# Side-chain substitutions in an antibody Fv against a streptococcal YolD-like protein

The target was a YolD-like protein from Streptococcus, or possibly one domain of it: MLIFSTDLAPVEKLHLLSQLYISQLKGCFVVKEKKQKTTIIGVVRELSPQTLSIRTNEEYRLIEVADILEIRLWEEGIYD

The starting Fv, numbered sequentially along each of VH and VL, was: VH: QVQLQQSGPELVRPGVSVKISCKGSGYTFTKYNIHWVKQSHAESLEWIGVINPEDGNTNYNQKFKDKATMTVDISSSTAYLELARLTSEDSAIYYCARFDLLSHPLTYWGQGTLVTVSS VL: DIVMTQTPKFLLVSAGDKVTITCKASQSIYDFLTWYQQKPGQSPKLLIYYASNRHTGVPDRFTGSGYGTDFTFTISTVQAEDLAVYFCQQLLLLPVTFGGGTKVEIK

All structures and outcomes described here came from computational prediction, and binding was never measured.

## CDR-H3 and CDR-H1

The first candidate changed VH leucine 101 to threonine and VH leucine 102 to lysine, and predicted affinity decreased. In CDR-H3, Leu101 had lain against target Gln19, Leu20, Leu25 and Leu73, with a backbone hydrogen bond to Gln19, while Leu102 met target Leu2. The candidate could not be placed reliably on the target. Polar side chains probably suited this leucine-rich patch poorly, and the starting design remained the baseline.

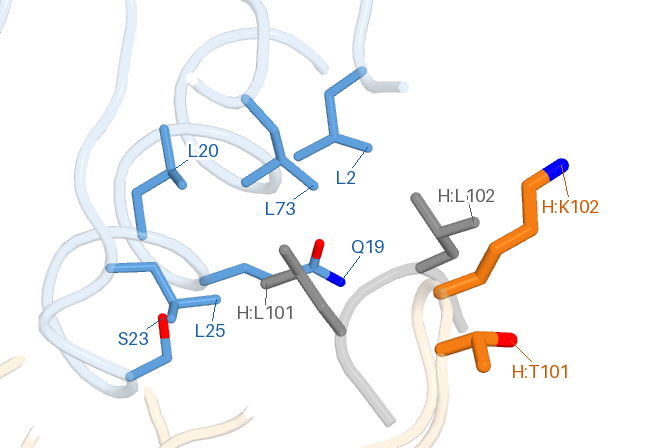
VH leucine 101 to threonine and leucine 102 to lysine, overlaid on the earlier pose near target Leu2, Gln19, Leu20, Leu25 and Leu73, with old side chains gray, new ones orange and target residues blue. These views use one predicted model apiece and draw its polar contacts as dashes; the description keeps to bonds found in a majority of the models.

Changing VH asparagine 33 to proline, in CDR-H1, came out ahead in the prediction. Asparagine had touched target Ser23 and hydrogen-bonded to its backbone; proline gave up the bond but touched both Ser23 and Leu25. Nearby, VH Leu101 lost its hold on target Gln19 and Leu25, and VH Leu102 picked up Gln19. A compact, rigid ring may have fitted this site better than an amide, and Pro33 entered the baseline.

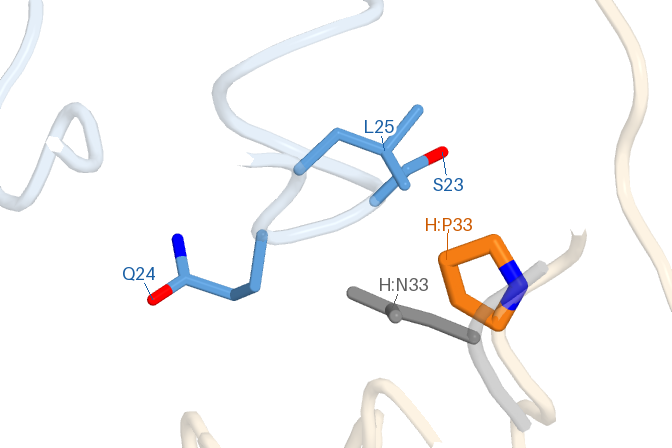
VH asparagine 33 to proline, beside target Ser23, Gln24 and Leu25.

## The VL loops and VH position 33

A candidate combining VL aspartate 31 to leucine with VL leucine 91 to glutamine was inferior by the score. Asp31 in CDR-L1 had hydrogen-bonded to target His15, which a leucine side chain cannot do. Leu91 in CDR-L3 had rested on target Ile22, a poor partner for an amide, and bonded to Ser18 through its backbone. No dependable pose emerged, and either mismatch could have been responsible.

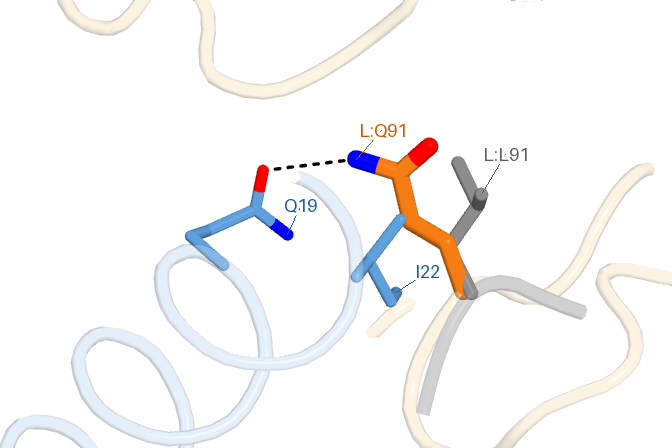
VL leucine 91 to glutamine, with target Gln19 and Ile22.

Predicted affinity also fell with VL leucine 92 to glutamine and VL leucine 94 to tyrosine. Of these CDR-L3 residues, Leu92 had made a backbone hydrogen bond to target Ser18, and Leu94 had sat against target Tyr21 and Ile22. The new binding mode was uncertain, so added polarity and added bulk remained only possible explanations. Neither substitution was kept.

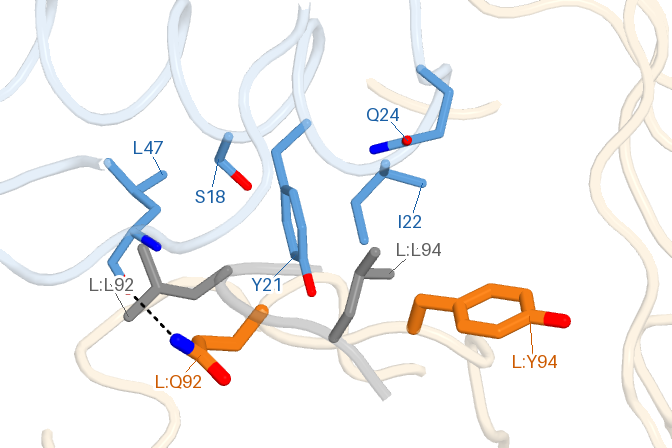
VL leucine 92 to glutamine and leucine 94 to tyrosine, near target Ser18, Tyr21, Ile22, Gln24 and Leu47.

Reverting VH proline 33 to asparagine while changing VL phenylalanine 32 to histidine gave a candidate expected to be a weaker binder. Pro33 had touched target Ser23 and Leu25, and Phe32 in CDR-L1 had covered target Leu14, His15 and Ser18. The model could not settle on a pose. Because the reversion undid an earlier gain, the loss could not be assigned to histidine.

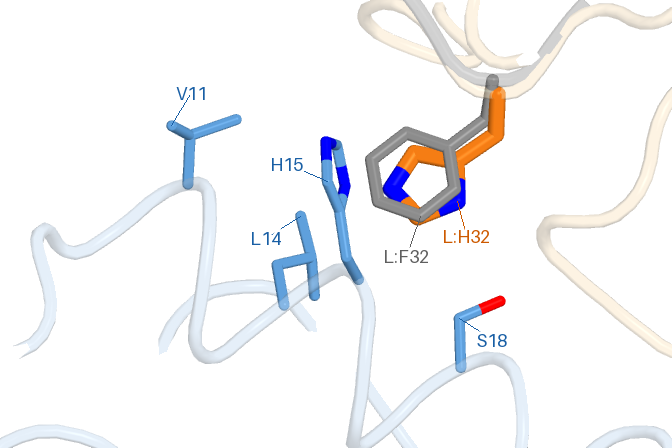
VL phenylalanine 32 to histidine, facing target Val11, Leu14, His15 and Ser18.

On its own, VL phenylalanine 32 to methionine left predicted affinity essentially unchanged. Methionine retained the contact with target His15 but not those with Leu14 and Ser18, suggesting that an aromatic ring was dispensable here. The baseline kept Phe32.

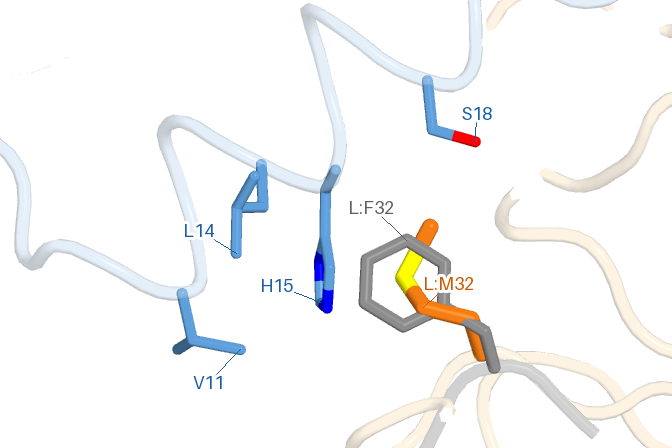
VL phenylalanine 32 to methionine, facing target Val11, Leu14, His15 and Ser18.

The pairing of VH proline 33 to serine with VL valine 96 to phenylalanine came out far behind in the prediction. Serine removed the ring that had met target Ser23 and Leu25. Val96 in CDR-L3 had only grazed target Ile22, but it lay near the centre of the interface, where phenylalanine may have lacked room. Without a reliable pose, neither explanation could be checked.

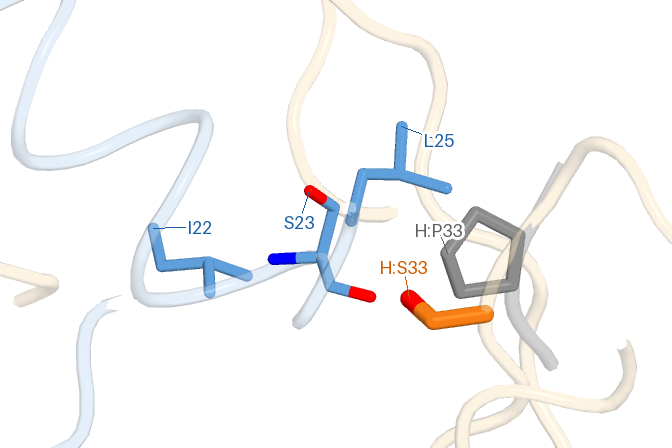
VH proline 33 to serine, beside target Ile22, Ser23 and Leu25.

## CDR-H3 with the CDR1 loops

With VH leucine 101 to isoleucine and VL phenylalanine 32 to methionine, the candidate was level with the baseline by the score. Position 101 exchanged a marginal contact with target Gln19 for an equally faint one with Met1, and VL Met32 again touched only target His15. Elsewhere, VH Phe99 reached target Ile22, VH Leu102 reached Ile3 and VL Tyr50 hydrogen-bonded to Gln19, while VH Val50 lost Gln24. The hydrophobic exchanges appeared tolerated but were not adopted at this point.

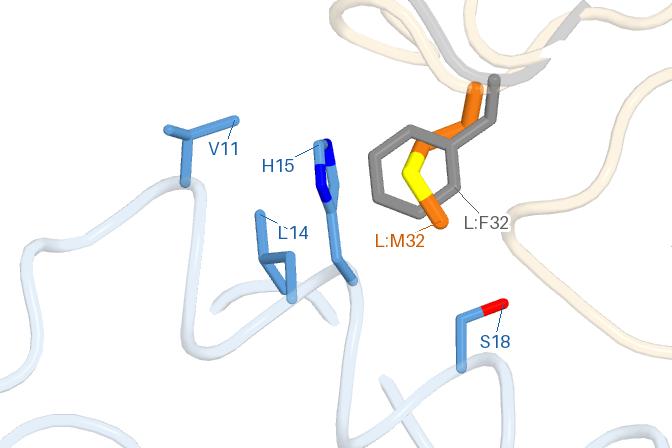
VL phenylalanine 32 to methionine, shown with target Val11, Leu14, His15 and Ser18.

Substituting VH phenylalanine 99 to tyrosine and VL tyrosine 30 to tryptophan lowered predicted affinity. Phe99 in CDR-H3 had formed a backbone hydrogen bond to target Gln19, and Tyr30 in CDR-L1 had leaned on target Leu14. Both replacements were larger aromatics and may have crowded their sites, although the complex was too uncertain to show this.

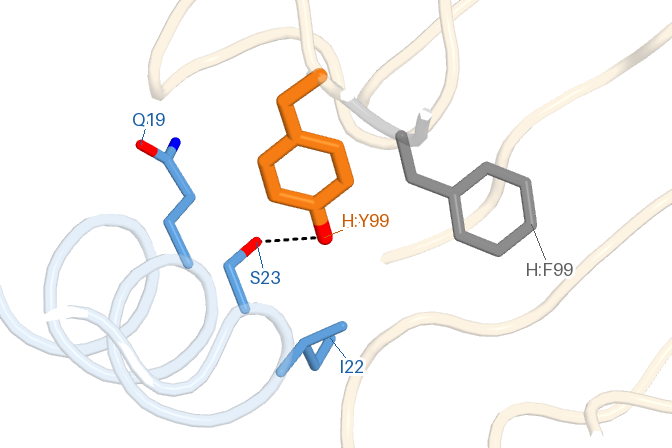
VH phenylalanine 99 to tyrosine, near target Gln19, Ile22 and Ser23.

The candidate carrying VH proline 33 to leucine and VH phenylalanine 99 to methionine was expected to be a much weaker binder. It lacked the rings of Pro33, which had met target Ser23 and Leu25, and of Phe99, whose backbone had bonded to target Gln19. No credible pose was found. Since both replacements were nonpolar, shape or rigidity probably mattered at one or both positions, and the baseline stood.

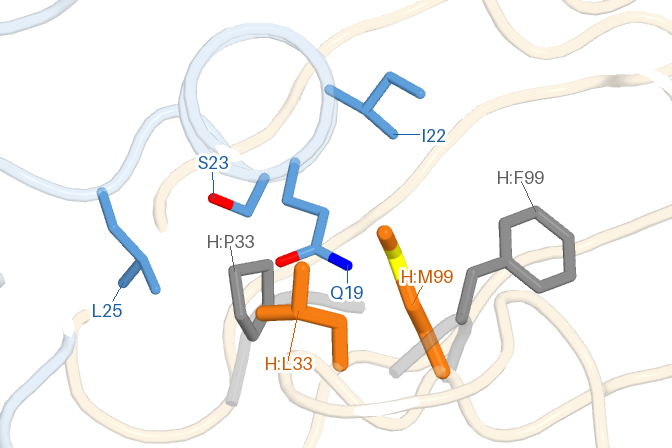
VH proline 33 to leucine and phenylalanine 99 to methionine, near target Gln19, Ile22, Ser23 and Leu25.

## VL position 92 in CDR-L3

The single substitution of VL leucine 92 to isoleucine was inferior by the score and was discarded. Leucine's backbone had hydrogen-bonded to target Ser18, whereas the isoleucine candidate had no well-defined pose. The contacts did not explain this, though branching next to the backbone may have disturbed the loop.

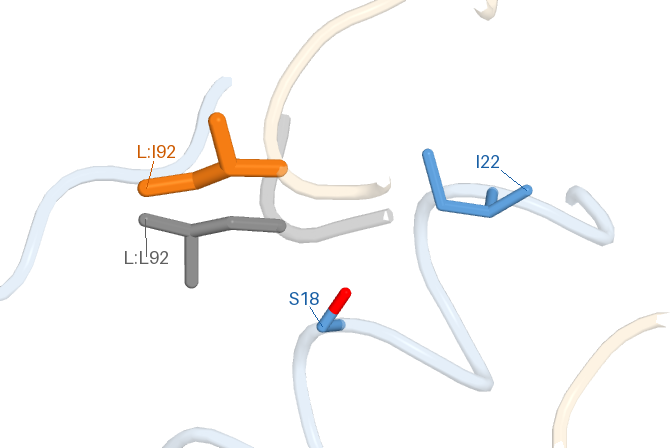
VL leucine 92 to isoleucine, with target Ser18 and Ile22.

When VL phenylalanine 32 to methionine was combined with VL leucine 92 to phenylalanine, predicted affinity increased greatly. Phe92 preserved the backbone bond to target Ser18 and added contacts with Ser18 and Pro49, while Met32 held target Leu14 and His15 but released Ser18. VH Phe99 gained target Ile22, and both VL Tyr50 and the VH Leu102 backbone gained hydrogen bonds to target Gln19. As Met32 alone had been neutral, the broad ring at 92 was the likely source of the gain, although it may have needed the flexible methionine beside it. Both joined the baseline.

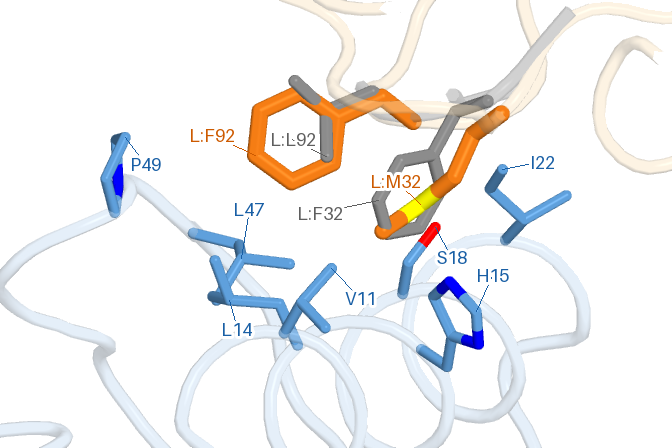
VL leucine 92 to phenylalanine and phenylalanine 32 to methionine, among target Val11, Leu14, His15, Ser18, Ile22, Leu47 and Pro49.

Changing VL phenylalanine 92 to glutamate left the candidate far behind in the prediction. The ring that had covered target Ser18 and Pro49 was gone, and the Fv could no longer be positioned with confidence. A carboxylate was probably costly to bury on this largely nonpolar surface, and Phe92 stayed.

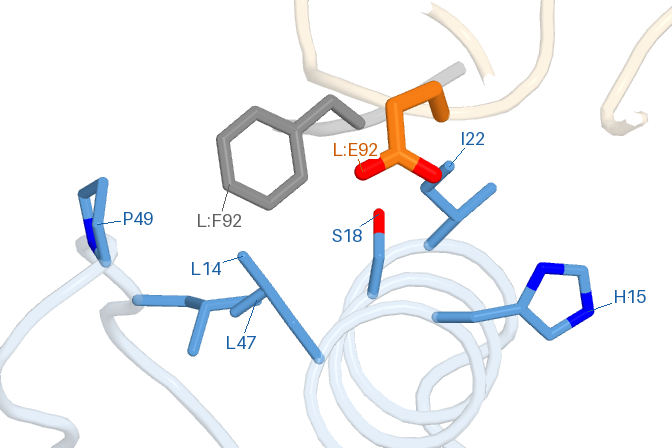
VL phenylalanine 92 to glutamate, among target Leu14, His15, Ser18, Ile22, Leu47 and Pro49.

## The VH loops and their VL neighbours

A candidate with VH threonine 58 to asparagine and VH leucine 101 to isoleucine was expected to be a stronger binder. Position 58 in CDR-H2 made the same backbone hydrogen bond to target Arg45 with either residue. Leu101 had merely brushed target Leu25, whereas Ile101 settled against Gln19, Leu20 and Leu25. Closer packing was a plausible cause, but isoleucine had brought no gain in an earlier background and was not isolated here. Both substitutions were carried forward.

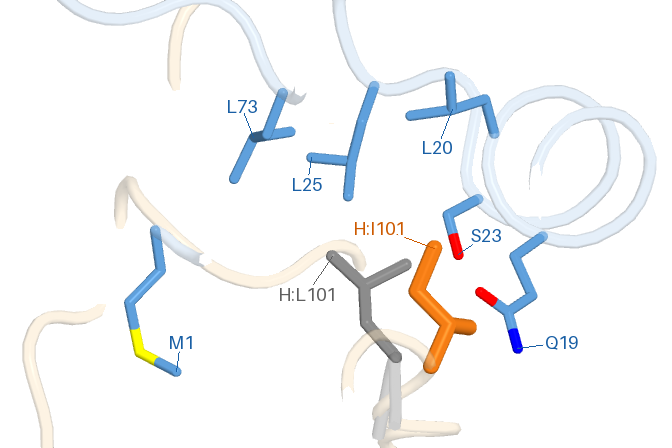
VH leucine 101 to isoleucine, with target Met1, Gln19, Leu20, Ser23, Leu25 and Leu73.

Together, VH proline 105 to alanine and VL leucine 91 to isoleucine were superior by the score. Position 105 in CDR-H3 had no stable target contact before or after, and Ile91, like leucine, touched target Ile22 and bonded to Ser18 through its backbone. The differences lay elsewhere: VH His35 gained a hydrogen bond to the backbone of target Ile22, and VH His104 now touched and hydrogen-bonded to Ser18. Meanwhile VH Pro33 lost target Leu25, VL Tyr30 lost Pro49 and VL Met32 lost Leu14. The pair may have acted indirectly, by reseating the loops, and it became part of the baseline.

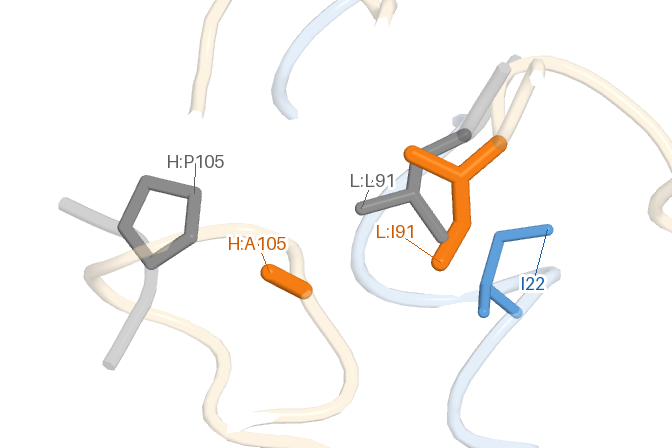
VL leucine 91 to isoleucine and VH proline 105 to alanine, with target Ile22.

Reverting VL methionine 32 to phenylalanine and VL phenylalanine 92 to leucine decreased predicted affinity. Phe32 added target Ser18 to its His15 contact, but Leu92 kept only the backbone bond to Ser18, giving up the ring's contacts with target Leu14, Ser18 and Pro49. VH His104 also lost target Ile22 and VL Tyr50 its bond to Gln19, while VH Asn52 gained contact with Gln24. The result supported the inference that the ring was more useful at 92 than at 32.

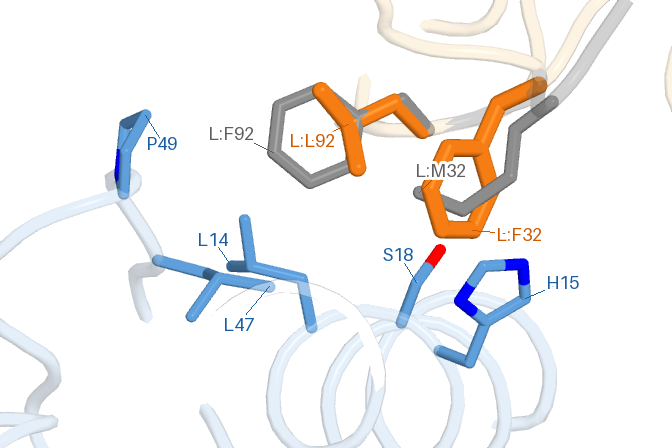
VL phenylalanine 92 to leucine and methionine 32 to phenylalanine, near target Leu14, His15, Ser18, Leu47 and Pro49.

The combination of VL phenylalanine 92 to threonine and VL leucine 94 to phenylalanine was far inferior by the score. Thr92 retained the backbone bond to target Ser18 but none of the ring's packing, and Phe94 met the same target Tyr21 and Ile22 as leucine had. VH His35 lost both its bond and its packing with target Ile22, and VH Asn59 lost Gln24, although the VH Ile101 backbone gained a bond to Gln19. Lost coverage at 92 and crowding at 94 may both have contributed, and the baseline was retained.

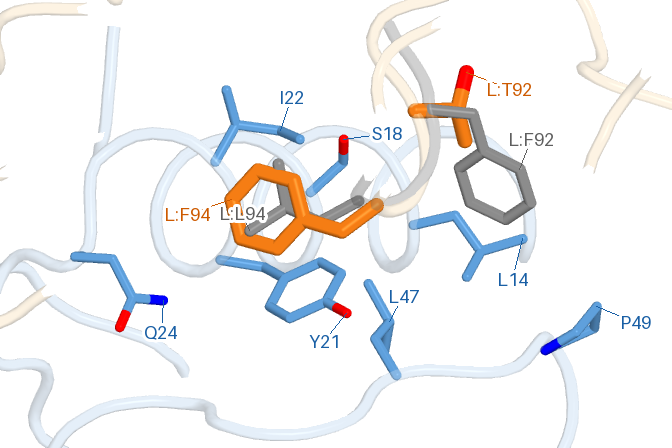
VL phenylalanine 92 to threonine and leucine 94 to phenylalanine, among target Leu14, Ser18, Tyr21, Ile22, Gln24, Leu47 and Pro49.

## The resulting interface

The best design carried VH Pro33, Asn58, Ile101 and Ala105 with VL Met32, Ile91 and Phe92. Its interface was confidently modelled, and it was expected to be a much stronger binder than the starting Fv.

Its sequence was: VH: QVQLQQSGPELVRPGVSVKISCKGSGYTFTKYPIHWVKQSHAESLEWIGVINPEDGNNNYNQKFKDKATMTVDISSSTAYLELARLTSEDSAIYYCARFDILSHALTYWGQGTLVTVSS VL: DIVMTQTPKFLLVSAGDKVTITCKASQSIYDMLTWYQQKPGQSPKLLIYYASNRHTGVPDRFTGSGYGTDFTFTISTVQAEDLAVYFCQQIFLLPVTFGGGTKVEIK

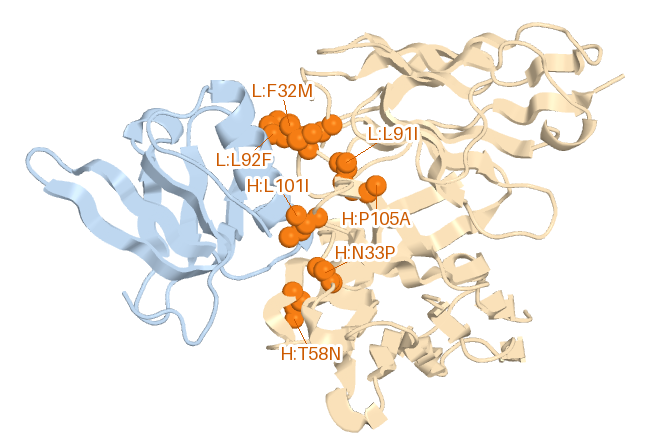
The whole final complex, with the target pale blue, the binder pale orange and side chains that differ from the start as orange spheres.

The predictions favored a binder that covered the target helix from Leu14 to Ser23 with closely fitted, mostly nonpolar side chains. The clearest preference was for phenylalanine at VL 92, spanning target Leu14, Ser18 and Pro49. Target Ile22 was surrounded by VL Ile91 and Leu94 and by VH His35, Phe99 and His104, while VL Leu93 reached target Tyr21 and Leu47. Compact proline was preferred at VH 33, against target Ser23. Leucine or isoleucine served at VH 101, and methionine sufficed at VL 32.

Polar groups in the favored design had specific partners: VL Asp31 with target His15, VL Tyr50 with Gln19, VH His104 with Ser18, and VH His35 and Asn52 with the backbones of Ile22 and Gln24. The binder's backbone also bonded to target Ser18 from VL 91 and 92, and to Arg45 from VH 58.

The predictions argued most directly against glutamate or isoleucine at VL 92 and asparagine at VH 33. Less certainly, because the evidence came from paired substitutions, they disfavored polar residues at VH 101 and 102 or VL 91 and 92, removal of VL Asp31, replacement of VH Phe99, and bulkier aromatics at VL 30, 94 and 96.